Scientist: The target is the acyl carrier protein from Nocardia, and the binder is a nanobody. Both chains are numbered sequentially from the first residue shown.

Target sequence: MTHNRIHTSSEVTDTVLRMFGTELDTEVRPHDAISDLSAIDSVKLMRLVTDLEDHYRISLDDDAVFTVTTVGDLIDLVSTTLDSQP
Starting binder sequence: QVQLQESGGGLVQAGGSLRLSCAASGRISDFPAMGWYRQAPGKERELVATIYRDGDTNYADSVRGRFTIARDNAKNTVYLQMNSLNPEDTAVYYCNAHRRRSGGRGYDGYWGQGTQVTVSS

Computed backbone of the complex, before any changes:
Amino acid sequence: MTHNRIHTSSEVTDTVLRMFGTELDTEVRPHDAISDLSAIDSVKLMRLVTDLEDHYRISLDDDAVFTVTTVGDLIDLVSTTLDSQP
Amino acid sequence: QVQLQESGGGLVQAGGSLRLSCAASGRISDFPAMGWYRQAPGKERELVATIYRDGDTNYADSVRGRFTIARDNAKNTVYLQMNSLNPEDTAVYYCNAHRRRSGGRGYDGYWGQGTQVTVSS
């Protein structure tokens, strides 16, 4: 089974929350402000974004990635990027 | 390969100030994020400050209001202005930057060699 074209909004949400939770060793919710996650730093954020891009085989726009404010905004960016795939 | 070179560390009395510099071998406008980390003896490396391409900044709680990160794209340099230093700020300070991987998916991270800051009481 390929990773492409089997991604619901719920599946993307679950994946992003799991990856954040694993990296930060804490429970993470969509409304959490990324800046408020006490364990997050730019190194961890770049690792998380890299892992998401590898998982979904996508490239997120750099400027969009660094303007999101909540984890939910990042989920939306991933979902939107997947939806724009041919 | 990106090379990062820190400078400006040294010995300073408590209450004093230092300014660290991190010179990059490439265009710093190409890096979505650059920042400073520090590691004190016997402790884990910790974030000090980050500056993003759009100019947004983030600071550790322990330095907020005392330290300021800034960049000069023309000189390819990121600065850390450290005011009101106290002995707990004693550490090796490292510059960090990230750039897109070849192939366009994911990022590579780069680190400088570090510069020692020692704050005496």

Every structure and every binding outcome we discuss is computed, not measured, so none of it should be taken as an experimental result.

Scientist: Trial 1 makes two changes to the binder, D54N in CDR2 and R105I in CDR3. How does the pair fare?

Colleague: D54N with R105I is computed to be favorable, so both are carried forward. In the starting model, the binder's D54 has no steady partner, and N54 only grazes the target's T67. R105 lies against the target's E53, D54 and R57 and hydrogen-bonds to the backbone of R57. I105 gives up that bond but keeps all three packing contacts. One inference is that a greasy side chain suits this spot because it avoids placing a positive charge beside R57, though the pair doesn't show which change matters.

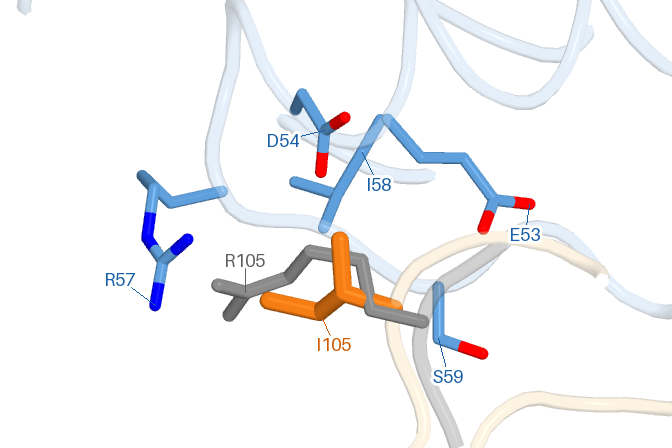
R105I in the binder, with the old side chain in gray, the new one in orange and the target's E53, D54, R57, I58 and S59 in blue. In every panel, a dashed line is a polar contact in that particular model; the description keeps to bonds found in a majority of the models.

Scientist: Trial 2 starts from that improved parent sequence and tries Y52K in CDR2 with R101K in CDR3. Does lysine serve at both places?

Colleague: Y52K with R101K is neutral by the calculation, and the parent sequence stays as it was. Y52 packs on the target's F66; K52 still does, and adds a hydrogen bond to F66's backbone. R101 forms a salt bridge with the target's D54, which K101 doesn't hold. The binder's Y37 also loses its hydrogen bond to D41. Perhaps the gain at 52 offsets the losses, since lysine keeps the positive charge at 101 even without a steady contact.

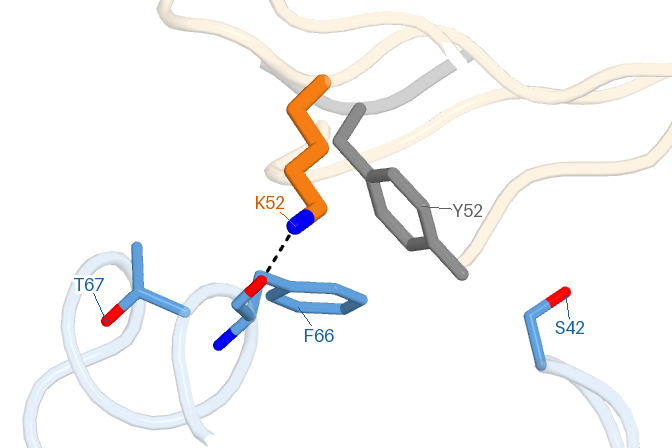
Y52K in the binder, shown with the target's S42, F66 and T67.

Scientist: Trial 3 puts R100S and G106K into the same parent sequence, both in CDR3. What happens there?

Colleague: R100S with G106K is strongly disfavored by the calculation, and neither is kept. In the parent sequence, R100 forms salt bridges with the target's E53 and D62 and hydrogen-bonds to S59 and to the backbone of L60. G106 uses its own backbone to hydrogen-bond to E53. With both changed, the model finds no dependable placement for the binder. A likely contributor is that serine is short and uncharged, so it can't replace arginine between two acids.

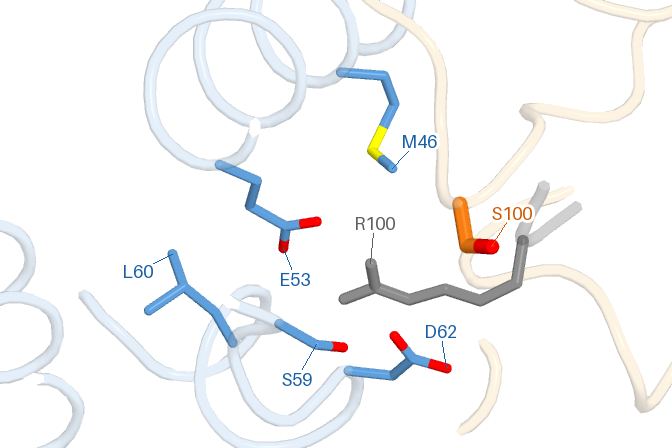
R100S, with the variant laid onto the earlier design's pose beside the target's M46, E53, S59, L60 and D62.

Scientist: Trial 4 returns to the parent sequence and changes A33P in CDR1, Y52G in CDR2 and R100H in CDR3. Could histidine do better at 100?

Colleague: A33P, Y52G and R100H together are predicted to bind far more weakly, so the parent sequence stands. A33 only brushes the target's F66, while Y52 packs on it properly. R100 again carries the salt bridges to E53 and D62. The triple variant has no reliable docked position, so its new contacts can't be read. Histidine is mostly uncharged near neutral pH, which plausibly makes it a poor stand-in for arginine, but the other two changes may share the blame.

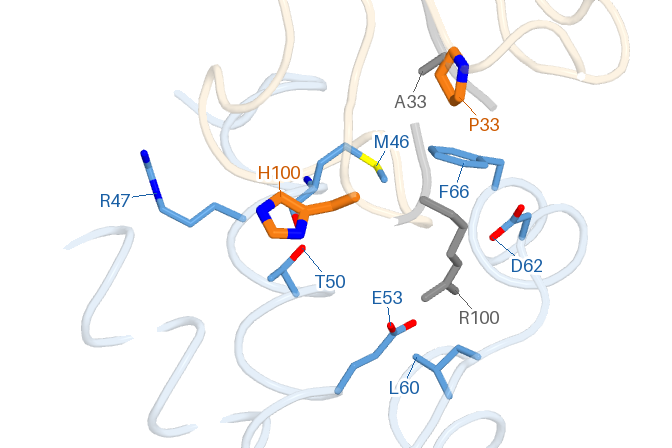
R100H and A33P, with the variant laid onto the earlier design's pose beside the target's M46, R47, T50, E53, L60, D62 and F66.

Scientist: Trial 5 changes three CDR3 residues of the parent sequence: R101S, G106L and Y107K. What does the calculation say?

Colleague: R101S, G106L and Y107K are computed to be highly unfavorable as a set, and all are dropped. Y107 has a central role in the parent sequence: it packs on the target's M46, V49 and D62, hydrogen-bonds to D62, and uses its backbone to bond to T50. R101 pairs with D54, and G106's backbone with E53. The variant's placement is undefined. Losing Y107's aromatic ring is a plausible cause, but the trial doesn't isolate it.

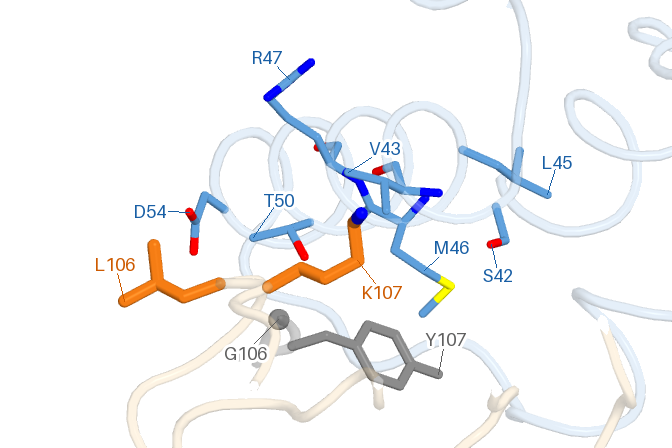
Y107K and G106L, with the variant laid onto the earlier design's pose beside the target's S42, V43, L45, M46, R47, T50 and D54.

Scientist: Trial 6 moves to CDR1, with I28L and P32V in the parent sequence. Do these small hydrophobic swaps matter?

Colleague: I28L with P32V is favored by the calculation, and both join the parent sequence. Residue 28 has no steady contact with the target before or after. P32 packs on the target's D62 and F66, and V32 packs on the same two. The listed contacts therefore don't explain the gain. They show only that valine keeps a hydrophobic surface against F66.

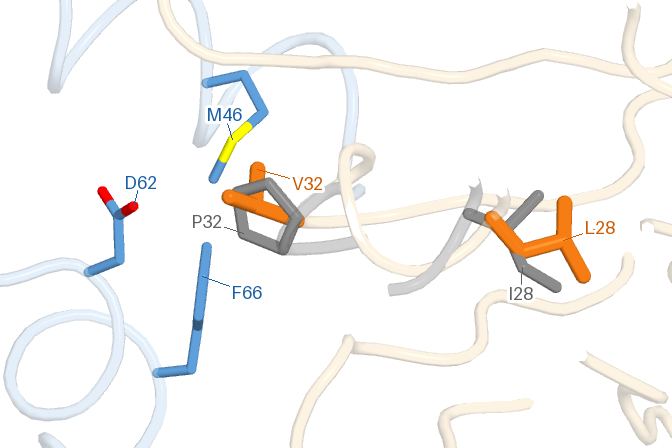
P32V and I28L in the binder, shown with the target's M46, D62 and F66.

Scientist: Trial 7 takes the parent sequence, now with V32, and replaces three arginines: R53W in CDR2, R100K and R101F in CDR3. Can aromatics take over?

Colleague: R53W, R100K and R101F are predicted to bind much more weakly in combination, and the parent sequence is unchanged. R53 forms a salt bridge with the target's D62, R100 with E53 and D62, and R101 with D54. The replacement trio has no settled pose. A fair inference is that swapping two positive charges for uncharged rings suits this acidic surface badly, although the three effects can't be separated.

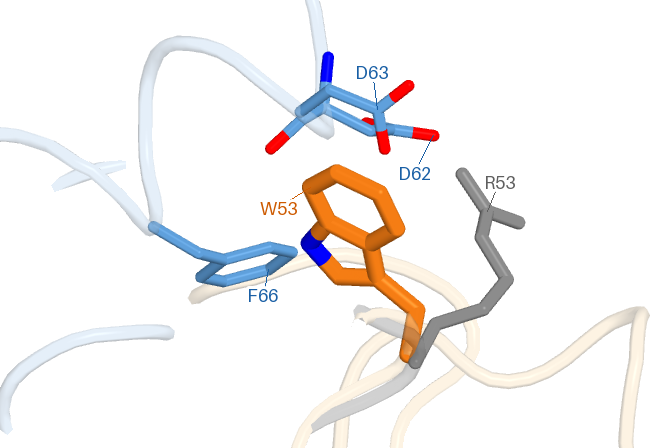
R53W, with the variant laid onto the earlier design's pose beside the target's D62, D63 and F66.

Scientist: Trial 8 is gentler: V32L in CDR1 and I105V in CDR3, again on the parent sequence. Is hydrophobicity enough?

Colleague: V32L with I105V is computed to be unfavorable, a plain loss, so V32 and I105 stay. L32 keeps its packing on the target's D62 and F66. V105 still touches E53 and D54 but no longer reaches R57, and Y107 stops packing on D62. Valine is smaller than isoleucine, which may explain the missing contact at R57. The share owed to V32L is unknown.

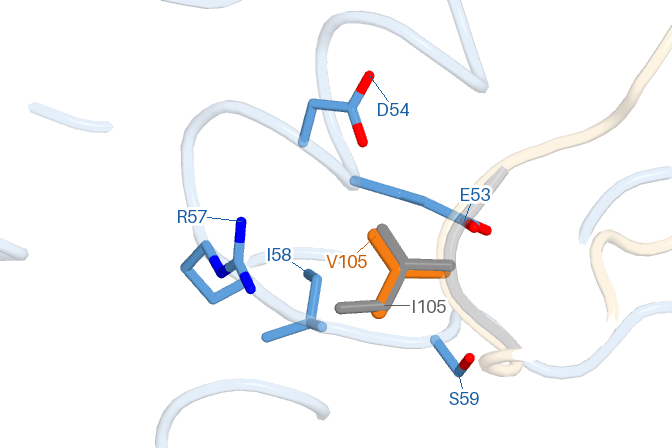
I105V in the binder, shown with the target's E53, D54, R57, I58 and S59.

Scientist: Trial 9 pairs V32Y in CDR1 with Y107K in CDR3 on the parent sequence. Does a new tyrosine at 32 make up for the one removed?

Colleague: V32Y with Y107K is heavily disfavored by the calculation, and the parent sequence holds. V32's packing on D62 and F66 is at stake, as are Y107's packing on M46, V49 and D62 and its hydrogen bonds. The model can't place the variant with any certainty. Lysine has no ring to cover M46 and V49, a possible reason for the drop, but V32Y is untested alone.

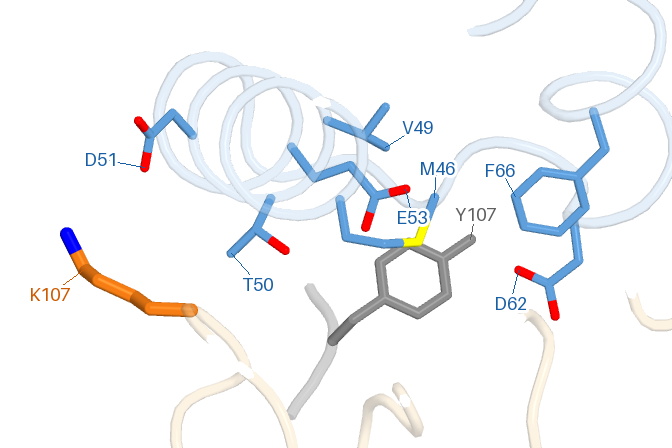
Y107K, with the variant laid onto the earlier design's pose beside the target's M46, V49, T50, D51, E53, D62 and F66.

Scientist: Trial 10 changes neighbors in CDR3, G106D and Y107Q, in the parent sequence. Is a polar, uncharged residue better at 107?

Colleague: G106D with Y107Q is predicted to bind far more weakly, so neither is carried forward. The parent sequence has G106's backbone bonded to the target's E53, with Y107 packed beside it on M46, V49 and D62. Once more, no trustworthy pose emerges. At 106, lysine, leucine and now aspartate have all appeared in failing combinations. They differ in charge but all add a side chain where glycine has none, so lack of room is a reasonable suspicion.

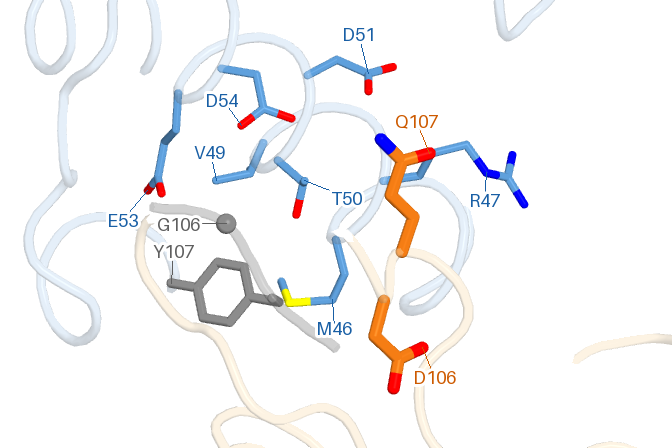
Y107Q and G106D, with the variant laid onto the earlier design's pose beside the target's M46, R47, V49, T50, D51, E53 and D54.

Scientist: Trial 11 tries R100K with G104N, both in CDR3 of the parent sequence. Here lysine keeps the charge at 100. Is that sufficient?

Colleague: R100K with G104N is computed to be unfavorable, though the pose survives. K100 keeps both salt bridges, to the target's E53 and D62, but trades the hydrogen bond to L60's backbone for one to S59. N104 keeps the backbone hydrogen bond to S59 that G104 makes. V32 even gains packing on M46, and Y107 on F66. The contact list doesn't account for the loss, and the parent sequence remains.

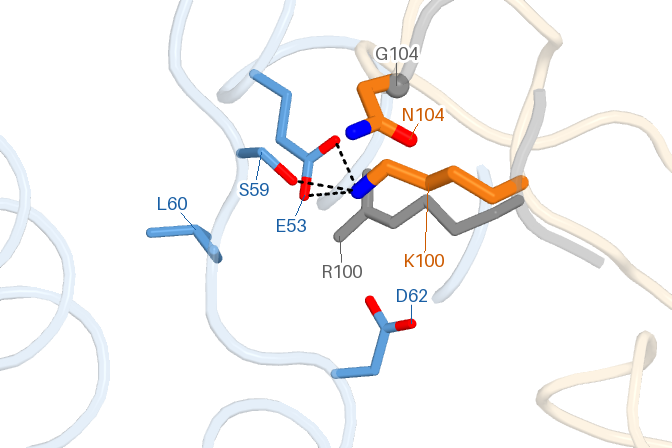
R100K and G104N in the binder, shown with the target's E53, S59, L60 and D62.

Scientist: Trial 12 combines R53Y in CDR2 with Y107Q in CDR3, still on the parent sequence. What is the verdict?

Colleague: R53Y with Y107Q is strongly disfavored by the calculation, and both are rejected. R53's salt bridge to the target's D62 can't be made by tyrosine, which is normally uncharged. Y107's broad contact with M46, V49 and D62 is also put at risk. The variant has no clear binding position, so the loss can't be divided between the two changes.

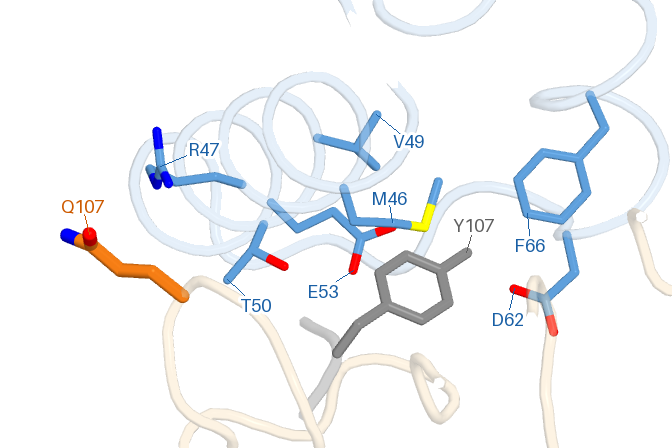
Y107Q, with the variant laid onto the earlier design's pose beside the target's M46, R47, V49, T50, E53, D62 and F66.

Scientist: Trial 13 changes three CDR3 residues of the parent sequence that make no steady contact with the target: S102P, G103S and G109E. Can they add anything?

Colleague: S102P, G103S and G109E are predicted to bind more tightly as a set, and all three enter the parent sequence. P102 and S103 still touch nothing steadily. E109 forms a new salt bridge with the target's R47, while I105 loses its packing on D54. The opposite charges of E109 and R47 offer a likely reason for the gain, although P102 and S103 could also contribute.

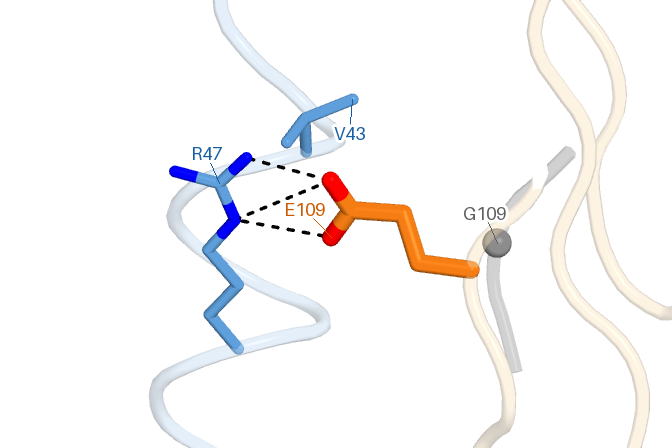
G109E in the binder, shown with the target's V43 and R47.

Scientist: Trial 14 works from this newer parent sequence, with T57I in CDR2 and H98M in CDR3. Does methionine fit?

Colleague: T57I with H98M makes no real difference by the calculation, so the parent sequence is kept. Residue 57 has no steady contact either way. H98 packs on the target's V43 and M46, while M98 packs only on M46. Methionine is hydrophobic and may make good use of M46, which would help it tolerate the lost contact.

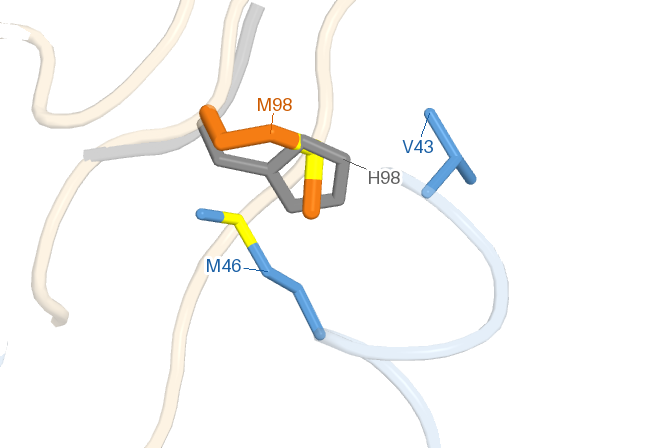
H98M in the binder, shown with the target's V43 and M46.

Scientist: Trial 15 makes I105T and E109A in CDR3 of the parent sequence. What if both side chains are cut back?

Colleague: I105T with E109A is computed to be unfavorable, and both are turned down. T105 packs on the target's E53 and D54 but loses R57. A109 has no steady contact, so the salt bridge to R47 disappears. Alanine's lack of charge explains that missing bridge, but how much each change costs is unresolved.

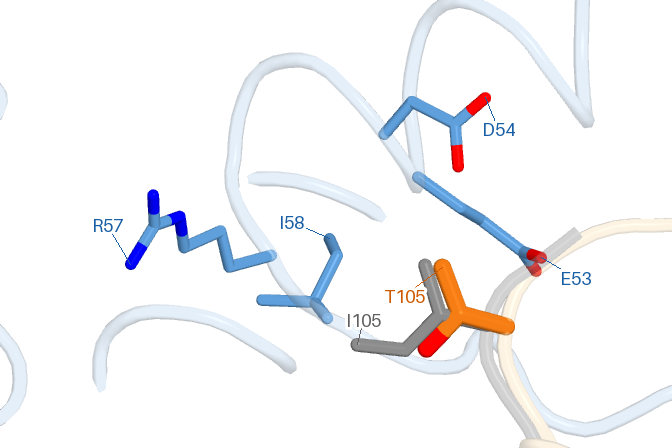
I105T in the binder, shown with the target's E53, D54, R57 and I58.

Scientist: Trial 16 spreads three changes over the parent sequence: V32T in CDR1, N58F in CDR2 and N96K in CDR3. Do they help?

Colleague: V32T, N58F and N96K are predicted to bind much more weakly together, and the parent sequence stays. T32 still packs on F66 and swaps its packing on D62 for a hydrogen bond. F58 makes no steady contact, K96 now packs on V43, and N54 gains F66. Y37 loses its hydrogen bond to D41. These modest shifts don't explain so large a drop.

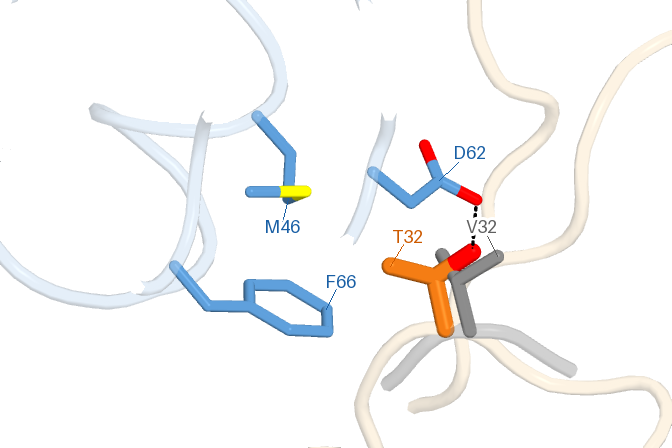
V32T in the binder, shown with the target's M46, D62 and F66.

Scientist: Trial 17 puts Y107K and E109Q into the parent sequence. With acids nearby, could lysine at 107 find partners?

Colleague: Y107K with E109Q is heavily disfavored by the calculation, even though lysine does find partners. K107 forms salt bridges with the target's E53 and D62 and keeps the backbone hydrogen bond to T50, but its packing on M46 and V49 is gone. Q109 loses the R47 salt bridge and merely skims V43. The whole pose shifts, and V32 leaves F66. It seems that charge at 107 doesn't replace the tyrosine's ring, with E109Q a possible second cost. The parent sequence is retained.

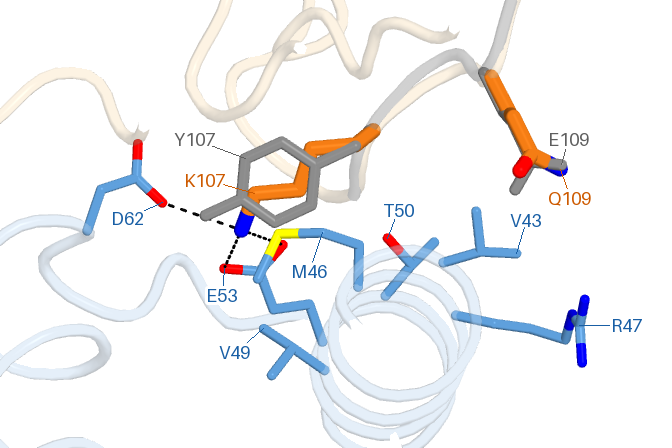
Y107K and E109Q in the binder, shown with the target's V43, M46, R47, V49, T50, E53 and D62.

Scientist: Trial 18 tests N58R in CDR2 and R101E in CDR3 on the parent sequence. What does reversing the charge at 101 do?

Colleague: R101E with N58R is predicted to bind more weakly, a plain loss, and neither is adopted. R58 has no steady contact, as with N58. E101 loses the salt bridge to the target's D54, and two negative charges repel, which probably counts against it.

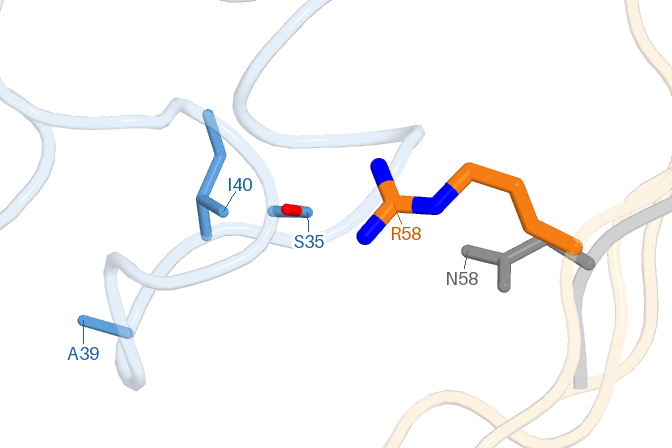
N58R in the binder, shown with the target's S35, A39 and I40.

Scientist: Which design comes out best overall, then?

Colleague: The one from trial 13, which is predicted to bind far more tightly than the starting design. It carries I28L, P32V, D54N, S102P, G103S, R105I and G109E.

Final binder sequence: QVQLQESGGGLVQAGGSLRLSCAASGRLSDFVAMGWYRQAPGKERELVATIYRNGDTNYADSVRGRFTIARDNAKNTVYLQMNSLNPEDTAVYYCNAHRRRPSGIGYDEYWGQGTQVTVSS

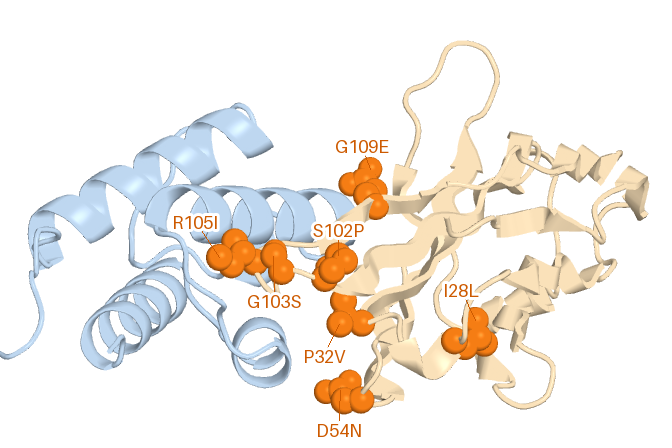
The whole final complex, with the target in pale blue, the binder in pale orange and the side chains that differ from the start as orange spheres.

Scientist: What does this target want from a binder?

Colleague: The predictions favor positive charge facing its acids. Arginine at 100 meets E53 and D62; serine, histidine and lysine there all appear in losing combinations, even when lysine keeps the salt bridges. Arginine at 53 meets D62, and tryptophan or tyrosine there appears only in failures. At 101, arginine meets D54; lysine is tolerated in one pair, while glutamate is best avoided.

Y107 is the aromatic center, covering M46 and V49. Every combination with lysine or glutamine there loses badly, though none tests it alone. Keep glycine at 106, whose backbone reaches E53. At 98, histidine or methionine can pack on M46.

Small hydrophobic residues suit the edges: valine at 32 against F66, and isoleucine at 105 beside E53 and R57. Their tested replacements all sit in losing sets, so those preferences are tentative. At 109, glutamate offers R47 an opposite charge, and both sets that remove it lose.

Scientist: And the main caution?

Colleague: Don't count contacts alone. Some losing variants keep or gain them, and most changes were tested together, so single substitutions would be needed to assign credit.